# Tuning a nanobody against a PIG-L family deacetylase

Our target is a PIG-L family deacetylase, or possibly one domain of it: MDKNKRALVIVAHPDDETIWMGGTILKNKNWDWTILSLCRAFDYDRVPKFNKVCEFYGATPIIANLDDEKLEPLDIKEVIGVIEENLPYRSFNFIFTHGENGEYGHLRHKEVHRAVKAMINSGRLICDELHFFSYVPSNRFQPGVKDLKIPVPKQADLNIELSQIEHENKLKIIKDIYGFQPESFETLSCNSKESFVKVL

Our starting nanobody, numbered sequentially like the target, is: DVQLVESGGGLVQAGGSLGLSCAASGTIGSVVYTGWYRQAPGKQREMVATSTSRGTIVYADSAKGRFTISRDNAKNTVYLQMNSLKPEDTAVYYCNYNLQLPGRGTQNYWGQGTQVTVSS

A model of the two together, with the target as the first chain:
């Protein structure tokens, strides 16, 4: 039942749900979305914006507080624990999360990927389909940031082309709701295509 | 501070019914989801029923068709109506509120638990 499909997005940061898959959410607004951001629960500026974005999607907003300041490796058991503490239930039709490479190598993205993969393999989280973001760094750099390459979709098992309206709405969310500048990494990473590796 | 007060537990014969309630008080913020969990002796705590702020209700397979979760948002109270009770429903039942608080993100709050005992 497509309108009763329960979908979960698990991401490291409030904005990742939009940057990597915002158009996919917009194409499937009739699904029952839950969006879990594992970092930034104490970000006074970002949390209200995340809530507004989830309201726009019609999604249940959940935000937790994994460390995002020290950027030291986290124990996967800690990441799993935070996910388990924050989900209302453990069974979804679709789960979407970060790719193995973290899209551009971000430590938290890679840790979230490993935690979700481990939870699926152990049965602590259950879904009909598991999708990982499929992105790779391009040769395009964020202006003013020496080593930050803008990720682009890497063609994989599921490749979604956004309509002009969907891409414009994705950009509007990033610029107008989250408040990112046009030349920011976040804005420049909002591609008109979204790609996923399907594991289940 | 958030406080949860559970009530409605007790002893009931198999086939009977029991209603649980859980009132949340204090600085509630926004309810993200609420629900009921239970823990039988020697077992891990398990979800029985949840209700999200978007209106999604999910039941454990063991509860489907027998239990009904409901909410009174004005009173910040969640209910669990349990019908056709079985001895295997015997457990301590815990209410849960997952709340988003200003400047603190999402936090879980748990009641102290109420015993439900179903005699054969």

All the structures and outcomes here come from computation, and none has been measured experimentally.

## 1. Position 58

We begin with isoleucine in place of Val58, a CDR2 residue that rests against the target's Arg6 and Tyr89. The variant ranks worse than our reference, the best design so far, which is currently the starting nanobody.

Isoleucine keeps both partners, but the binder's Tyr33 and Thr52 lose contacts with target Leu87 and Pro88, respectively. Perhaps the extra carbon nudges the surfaces apart.

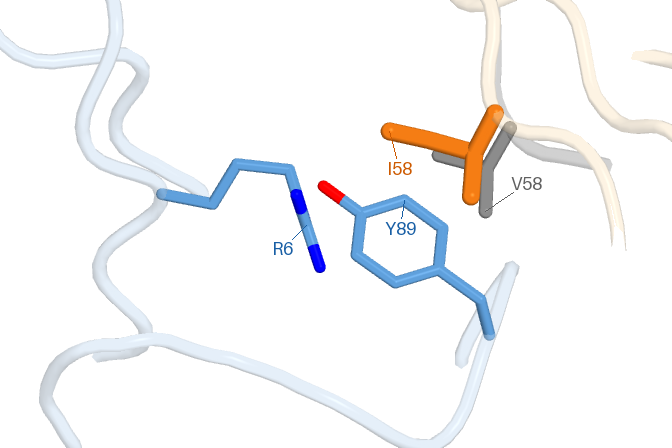
Isoleucine (orange) in place of Val58 (gray), with the target's Arg6 and Tyr89 (blue). Each close-up shows one of several predicted models, with close polar atoms joined by dashes; the text counts only contacts that most of the models share.

## 2. Position 106

Now we put aspartate in place of Thr106. This CDR3 threonine lies against target Ile62 and hydrogen-bonds to the backbone of Ile63, through both its side chain and its own backbone.

The mutation is predicted to be severely damaging, and no reliable complex emerges. A carboxylate is costly to strip of water and cannot donate a hydrogen bond, so it probably suits this strand poorly.

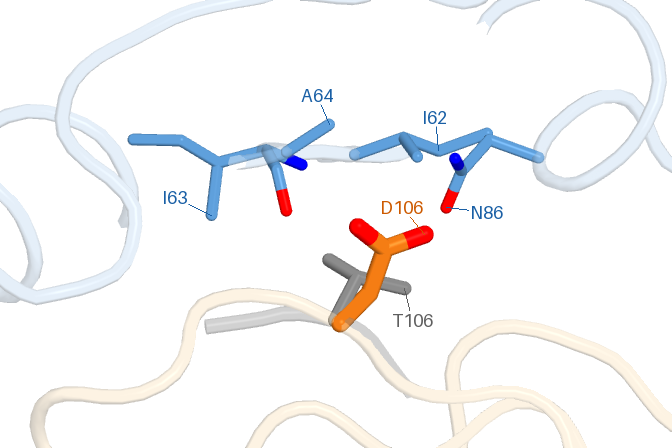
Aspartate in place of Thr106, laid onto the reference pose near target Ile62, Ile63 and Asn86.

## 3. Position 100

Also in CDR3, Gln100 hydrogen-bonds to Asn51 on a target helix. With phenylalanine in place of Gln100, the design ranks worse.

The ring touches target Val47, Asn51 and Ile63 but cannot keep the hydrogen bond, and the binder's Gly105 loses its backbone bond to target Ala41. The added packing apparently fails to repay those losses.

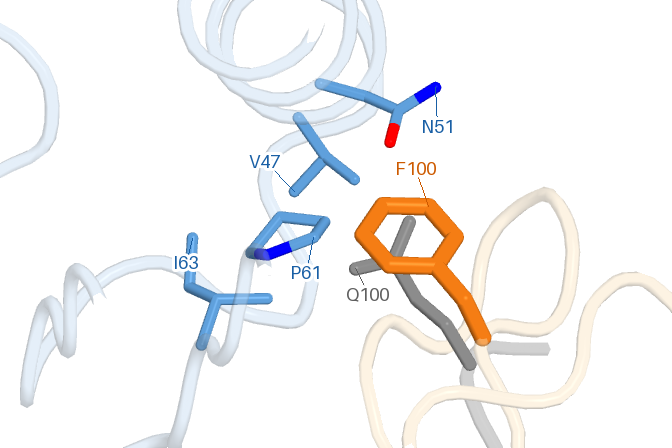
Phenylalanine in place of Gln100, with target Val47, Asn51 and Ile63.

## 4. Position 33

Let's turn to CDR1 and try isoleucine in place of Tyr33. The tyrosine touches target Ile62, Asn86, Leu87 and Pro88, and hydrogen-bonds to the backbones of Asn86 and Leu87.

We get what is expected to be a much weaker binder, with no dependable binding arrangement. A short, branched side chain probably cannot fill the space that the flat ring occupies.

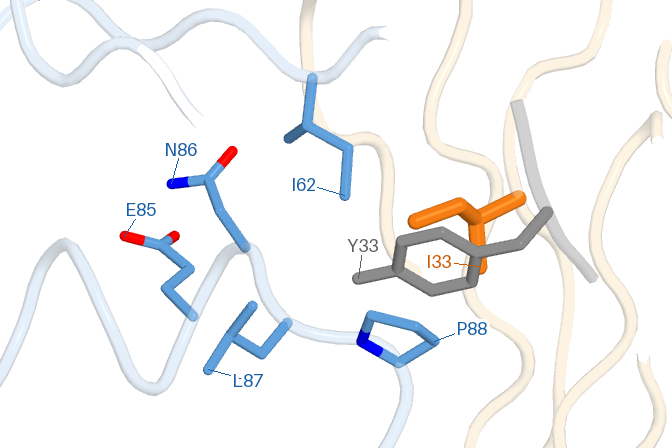
Isoleucine in place of Tyr33, with target Ile62, Asn86, Leu87 and Pro88.

## 5. Position 105

What about tryptophan in place of Gly105? This CDR3 glycine makes a backbone-to-backbone hydrogen bond with target Ala41. The variant ranks far worse.

Tryptophan leans on target Ala41 and Phe42, but the hydrogen bond disappears, and the binder's Tyr33, Thr52 and Arg54 all lose contacts. The loop may depend on glycine's small size or backbone freedom.

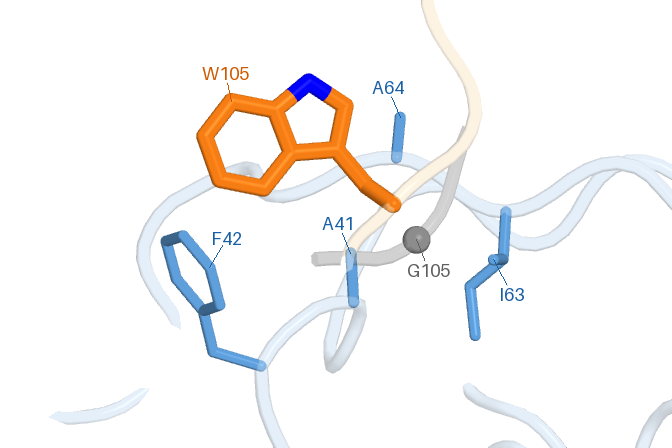
Tryptophan in place of Gly105, with target Ala41 and Phe42.

## 6. Position 32

Next comes aspartate in place of Val32, whose side chain sits against target Ile62 from CDR1. This is predicted to be highly damaging, and the complex can no longer be modelled reliably.

The size changes little, so the likelier problem is a charge pressed against a hydrophobic surface.

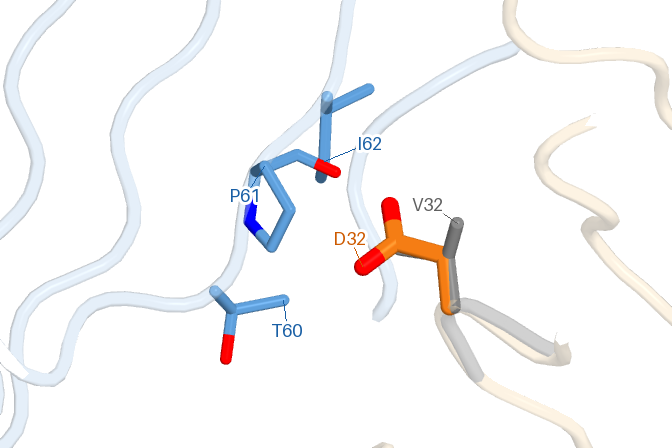
Aspartate in place of Val32, laid onto the reference pose beside target Thr60, Pro61 and Ile62.

## 7. Position 103

Here we try phenylalanine in place of Gly103, a CDR3 residue that only grazes target Ala41 and Phe42. The result is expected to be a weaker binder.

The ring finds target Tyr44 and Pro48, while the binder's Tyr33 and Thr52 lose their respective contacts with target Leu87 and Pro88. Reaching the new patch may pull the nanobody slightly out of its seat.

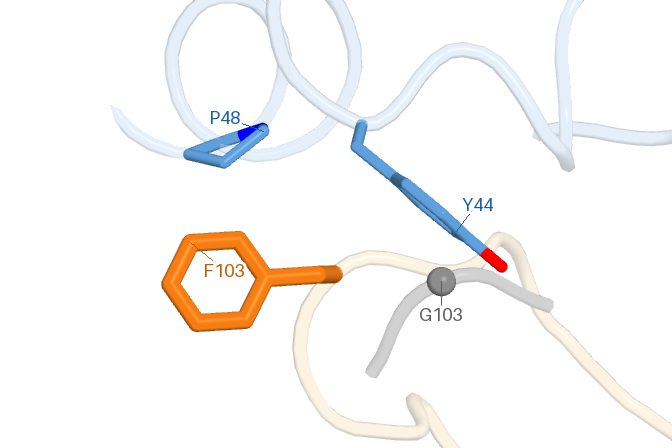
Phenylalanine in place of Gly103, with target Tyr44 and Pro48.

## 8. Position 56

Back in CDR2, Thr56 touches target Asp32 and hydrogen-bonds to it. With tyrosine in place of Thr56, the design ranks better and becomes the reference.

Tyrosine still rests on Asp32, without the hydrogen bond. The binder's Arg54 gains contact with target Glu55 and a bond to the Ala59 backbone, and its Thr106 gains a bond to target Asn86. Meanwhile, binder Tyr33 loses its packing on Asn86 and its contacts with Leu87. The benefit may come from this resettling as much as from the ring itself.

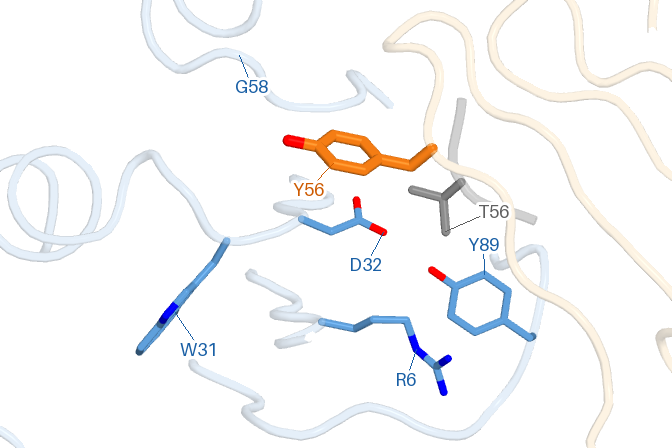
Tyrosine in place of Thr56, with target Arg6, Trp31, Asp32 and Tyr89.

## 9. Position 102

Keeping Tyr56, we put arginine in place of Pro102, which just brushes target Tyr44 from CDR3. The mutation is predicted to be tolerated, ranking about level with the reference, and we do not carry it forward.

Arginine finds no lasting partner, and some contacts elsewhere come and go. This position probably contributes little to the interface.

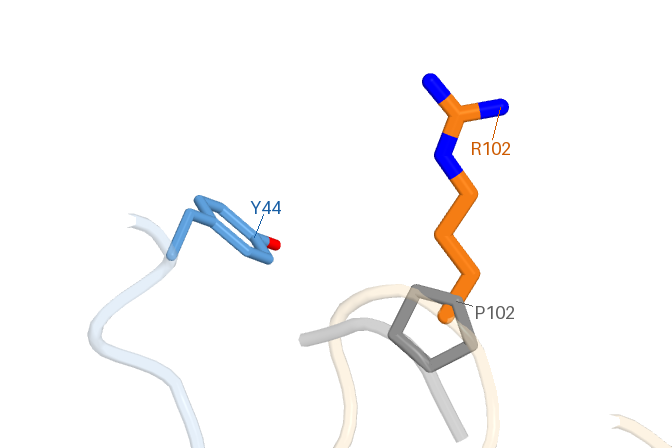
Arginine in place of Pro102, with target Tyr44.

## 10. Position 33

Consider asparagine in place of Tyr33. In the current reference, the tyrosine lies against target Ile62 and Pro88 and bonds to the Asn86 backbone.

This ranks far worse, and no trustworthy complex forms. Asparagine can make hydrogen bonds, but it is probably too short and polar to cover that nonpolar patch.

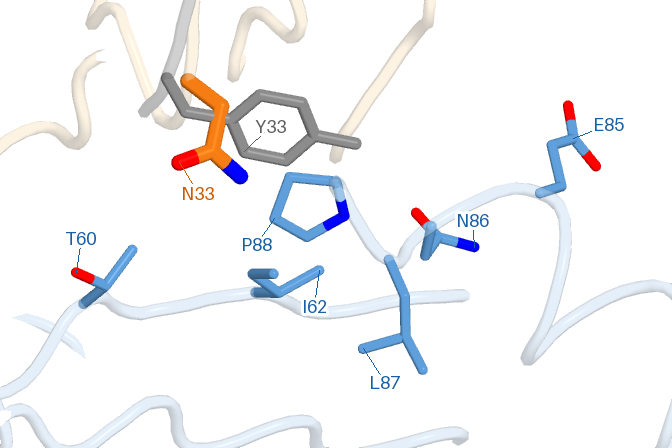
Asparagine in place of Tyr33, laid onto the reference pose near target Ile62, Asn86 and Pro88.

## 11. Position 54

Arg54, in CDR2, runs along target Glu55, Gly58 and Ala59 and bonds to the Ala59 backbone. Serine in place of Arg54 gives what is expected to be a weaker binder.

Serine makes no persistent contact, and the binder's Thr106 loses its bond to target Asn86, although binder Val32 picks up target Pro61. Arginine's reach likely matters, and its positive charge may suit Glu55.

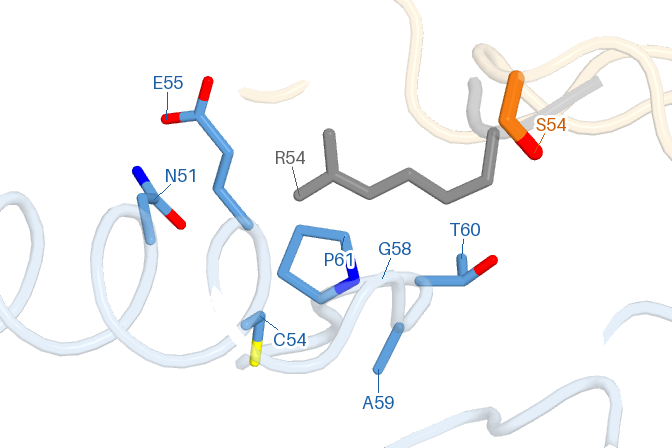
Serine in place of Arg54, with target Glu55, Gly58 and Ala59.

## 12. Position 106

Now take asparagine in place of Thr106, which touches target Ile62 and bonds to Asn86 and the Ile63 backbone. The mutation is predicted to be advantageous, and the design with Tyr56 and Asn106 becomes our reference.

Asparagine gives up the Asn86 bond, keeps the Ile62 and Ile63 contacts, and adds a bond to the target's Pro61 backbone. Binder Val32 also gains contact with Pro61, and binder Tyr56 bonds to the backbone of target Trp31. Compare aspartate, which has nearly the same shape: the neutral amide can both donate and accept hydrogen bonds, which probably suits an exposed strand edge.

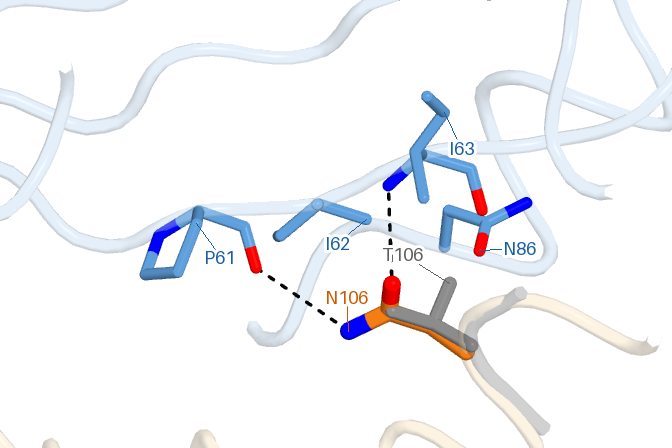
Asparagine in place of Thr106, with target Pro61, Ile62, Ile63 and Asn86.

## 13. Position 105

We next try glutamine in place of Gly105, which now only skims target Ala41 and Ile63. The variant ranks far worse.

Glutamine does form a hydrogen bond to the backbone of target Asn65, so the contacts don't explain the drop. As with tryptophan, a side chain may disturb the loop's shape.

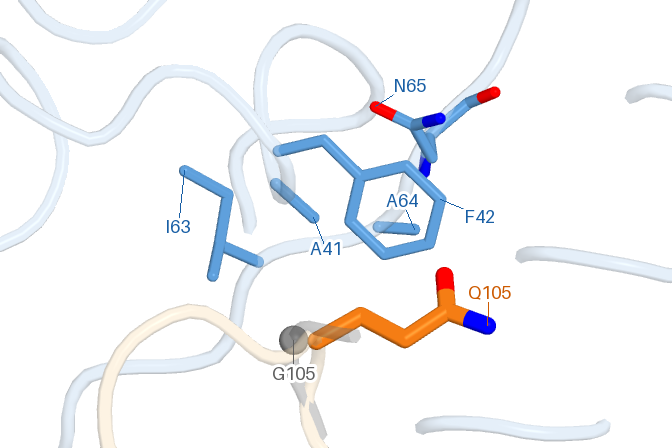
Glutamine in place of Gly105, with target Ala41, Ile63 and Asn65.

## 14. Position 33

The binder's Tyr33 still touches target Ile62 and Pro88 and bonds to the Asn86 backbone. With leucine in place of Tyr33, we expect a weaker binder.

Leucine keeps Pro88 and reaches target Thr60, but loses Ile62 and Asn86. The binder's Arg54 and Tyr56 also lose their bonds to the target backbone. Hydrophobicity alone seems insufficient here.

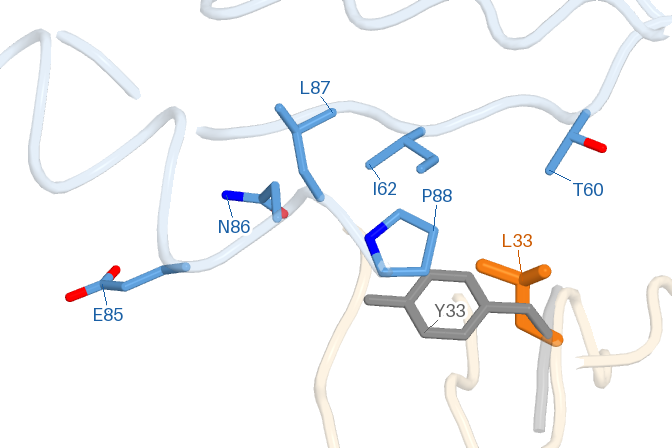
Leucine in place of Tyr33, with target Thr60, Ile62, Asn86 and Pro88.

## 15. Position 33

Phenylalanine in place of Tyr33 keeps the ring that meets target Ile62 and Pro88 and removes the hydroxyl that bonds to Asn86. This is predicted to be tolerated, ranking about the same, so the reference keeps tyrosine.

Both ring contacts survive without the hydrogen bond. Together with isoleucine, asparagine and leucine, this suggests that the aromatic ring does most of the work.

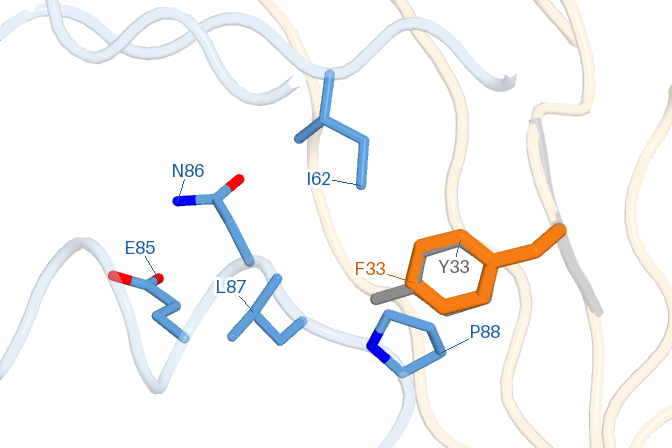
Phenylalanine in place of Tyr33, with target Ile62, Asn86 and Pro88.

## 16. Position 106

Our Asn106 rests on target Ile62 and bonds to the backbones of Pro61 and Ile63. Tryptophan in place of Asn106 ranks far worse.

The ring touches Ile62 and Ile63, but the position's hydrogen bonds all vanish, and the binder's Val32, Arg54 and Tyr56 lose contacts too. The bulk probably keeps the loop from pairing with the target strand.

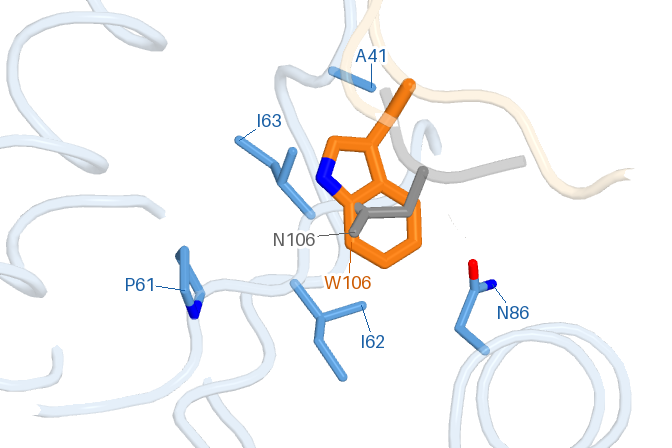
Tryptophan in place of Asn106, with target Pro61, Ile62 and Ile63.

## 17. Position 106

Starting from those same contacts with target Pro61, Ile62 and Ile63, we put lysine in place of Asn106. The prediction is a much weaker binder.

Lysine holds no stable contact with the target. The binder's Tyr33 and Thr50 gain some packing, while its Tyr56 loses the bond to target Trp31. Lysine can donate hydrogen bonds, but it is probably too long and too costly to bury here.

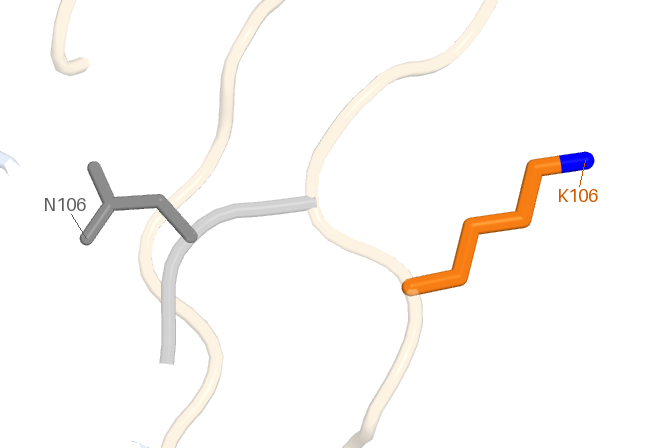
Lysine in place of Asn106, with the earlier binder laid onto the new pose and no target residue near enough to draw.

## 18. Position 105

Now consider phenylalanine in place of Gly105, which lightly touches target Ala41 and Ile63. This mutation is predicted to be damaging, and the reference stays.

The ring settles against target Ala41, Phe42 and Ile63, so once more the contacts don't account for the outcome. Every replacement tried here makes contacts yet ranks worse, which points to a structural role for glycine.

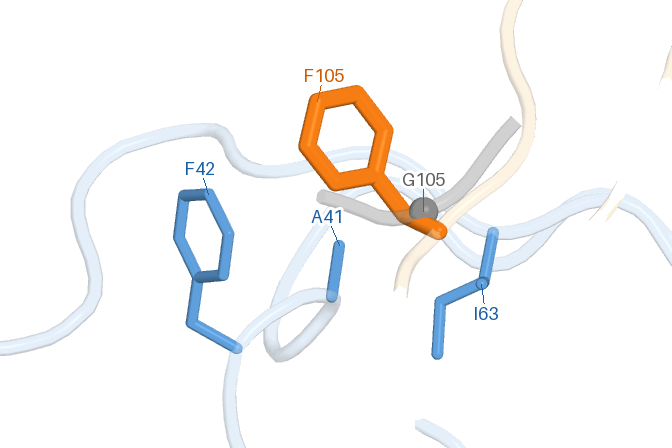
Phenylalanine in place of Gly105, with target Ala41, Phe42 and Ile63.

## What this target wants

The best design carries tyrosine in place of Thr56 and asparagine in place of Thr106. It ranks far better than the start, and its interface is predicted with confidence.

Its sequence is: DVQLVESGGGLVQAGGSLGLSCAASGTIGSVVYTGWYRQAPGKQREMVATSTSRGYIVYADSAKGRFTISRDNAKNTVYLQMNSLKPEDTAVYYCNYNLQLPGRGNQNYWGQGTQVTVSS

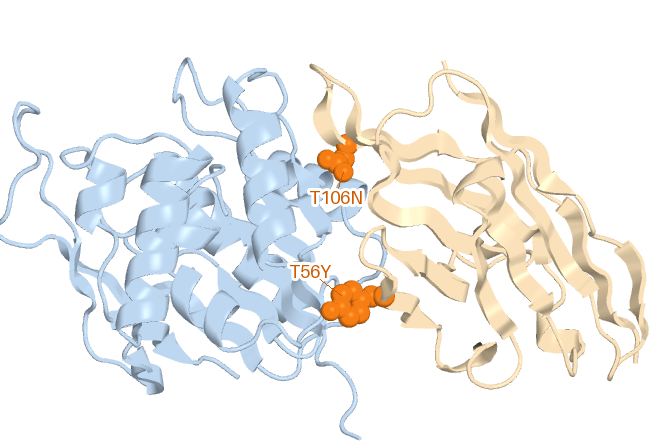
The final complex, with the target in pale blue, the binder in pale orange and the changed side chains, Tyr56 and Asn106, as orange spheres.

The predictions favor a binder that grips the target strand from Pro61 to Ile63 and the nearby Pro88. Binder position 106 needs a compact, neutral hydrogen-bonding side chain, with asparagine ahead of threonine. Position 33 needs an aromatic ring, tyrosine or phenylalanine, against target Ile62 and Pro88. Beside it, nonpolar Val32 suits target Pro61.

Around that core, the predictions favor tyrosine at binder position 56 by target Trp31 and Asp32, the long Arg54 by target Glu55 and Ala59, Val58 against target Arg6 and Tyr89, and polar Gln100 facing target Asn51. The binder's Tyr37, Met47 and Asn108 also make contacts, but these go untested.

They disfavor a negative charge at binder position 32, charge or bulk at 106, and nonaromatic side chains at 33. The CDR3 glycines at 103 and 105 are best left alone, since every replacement tried there finds new contacts and still ranks worse.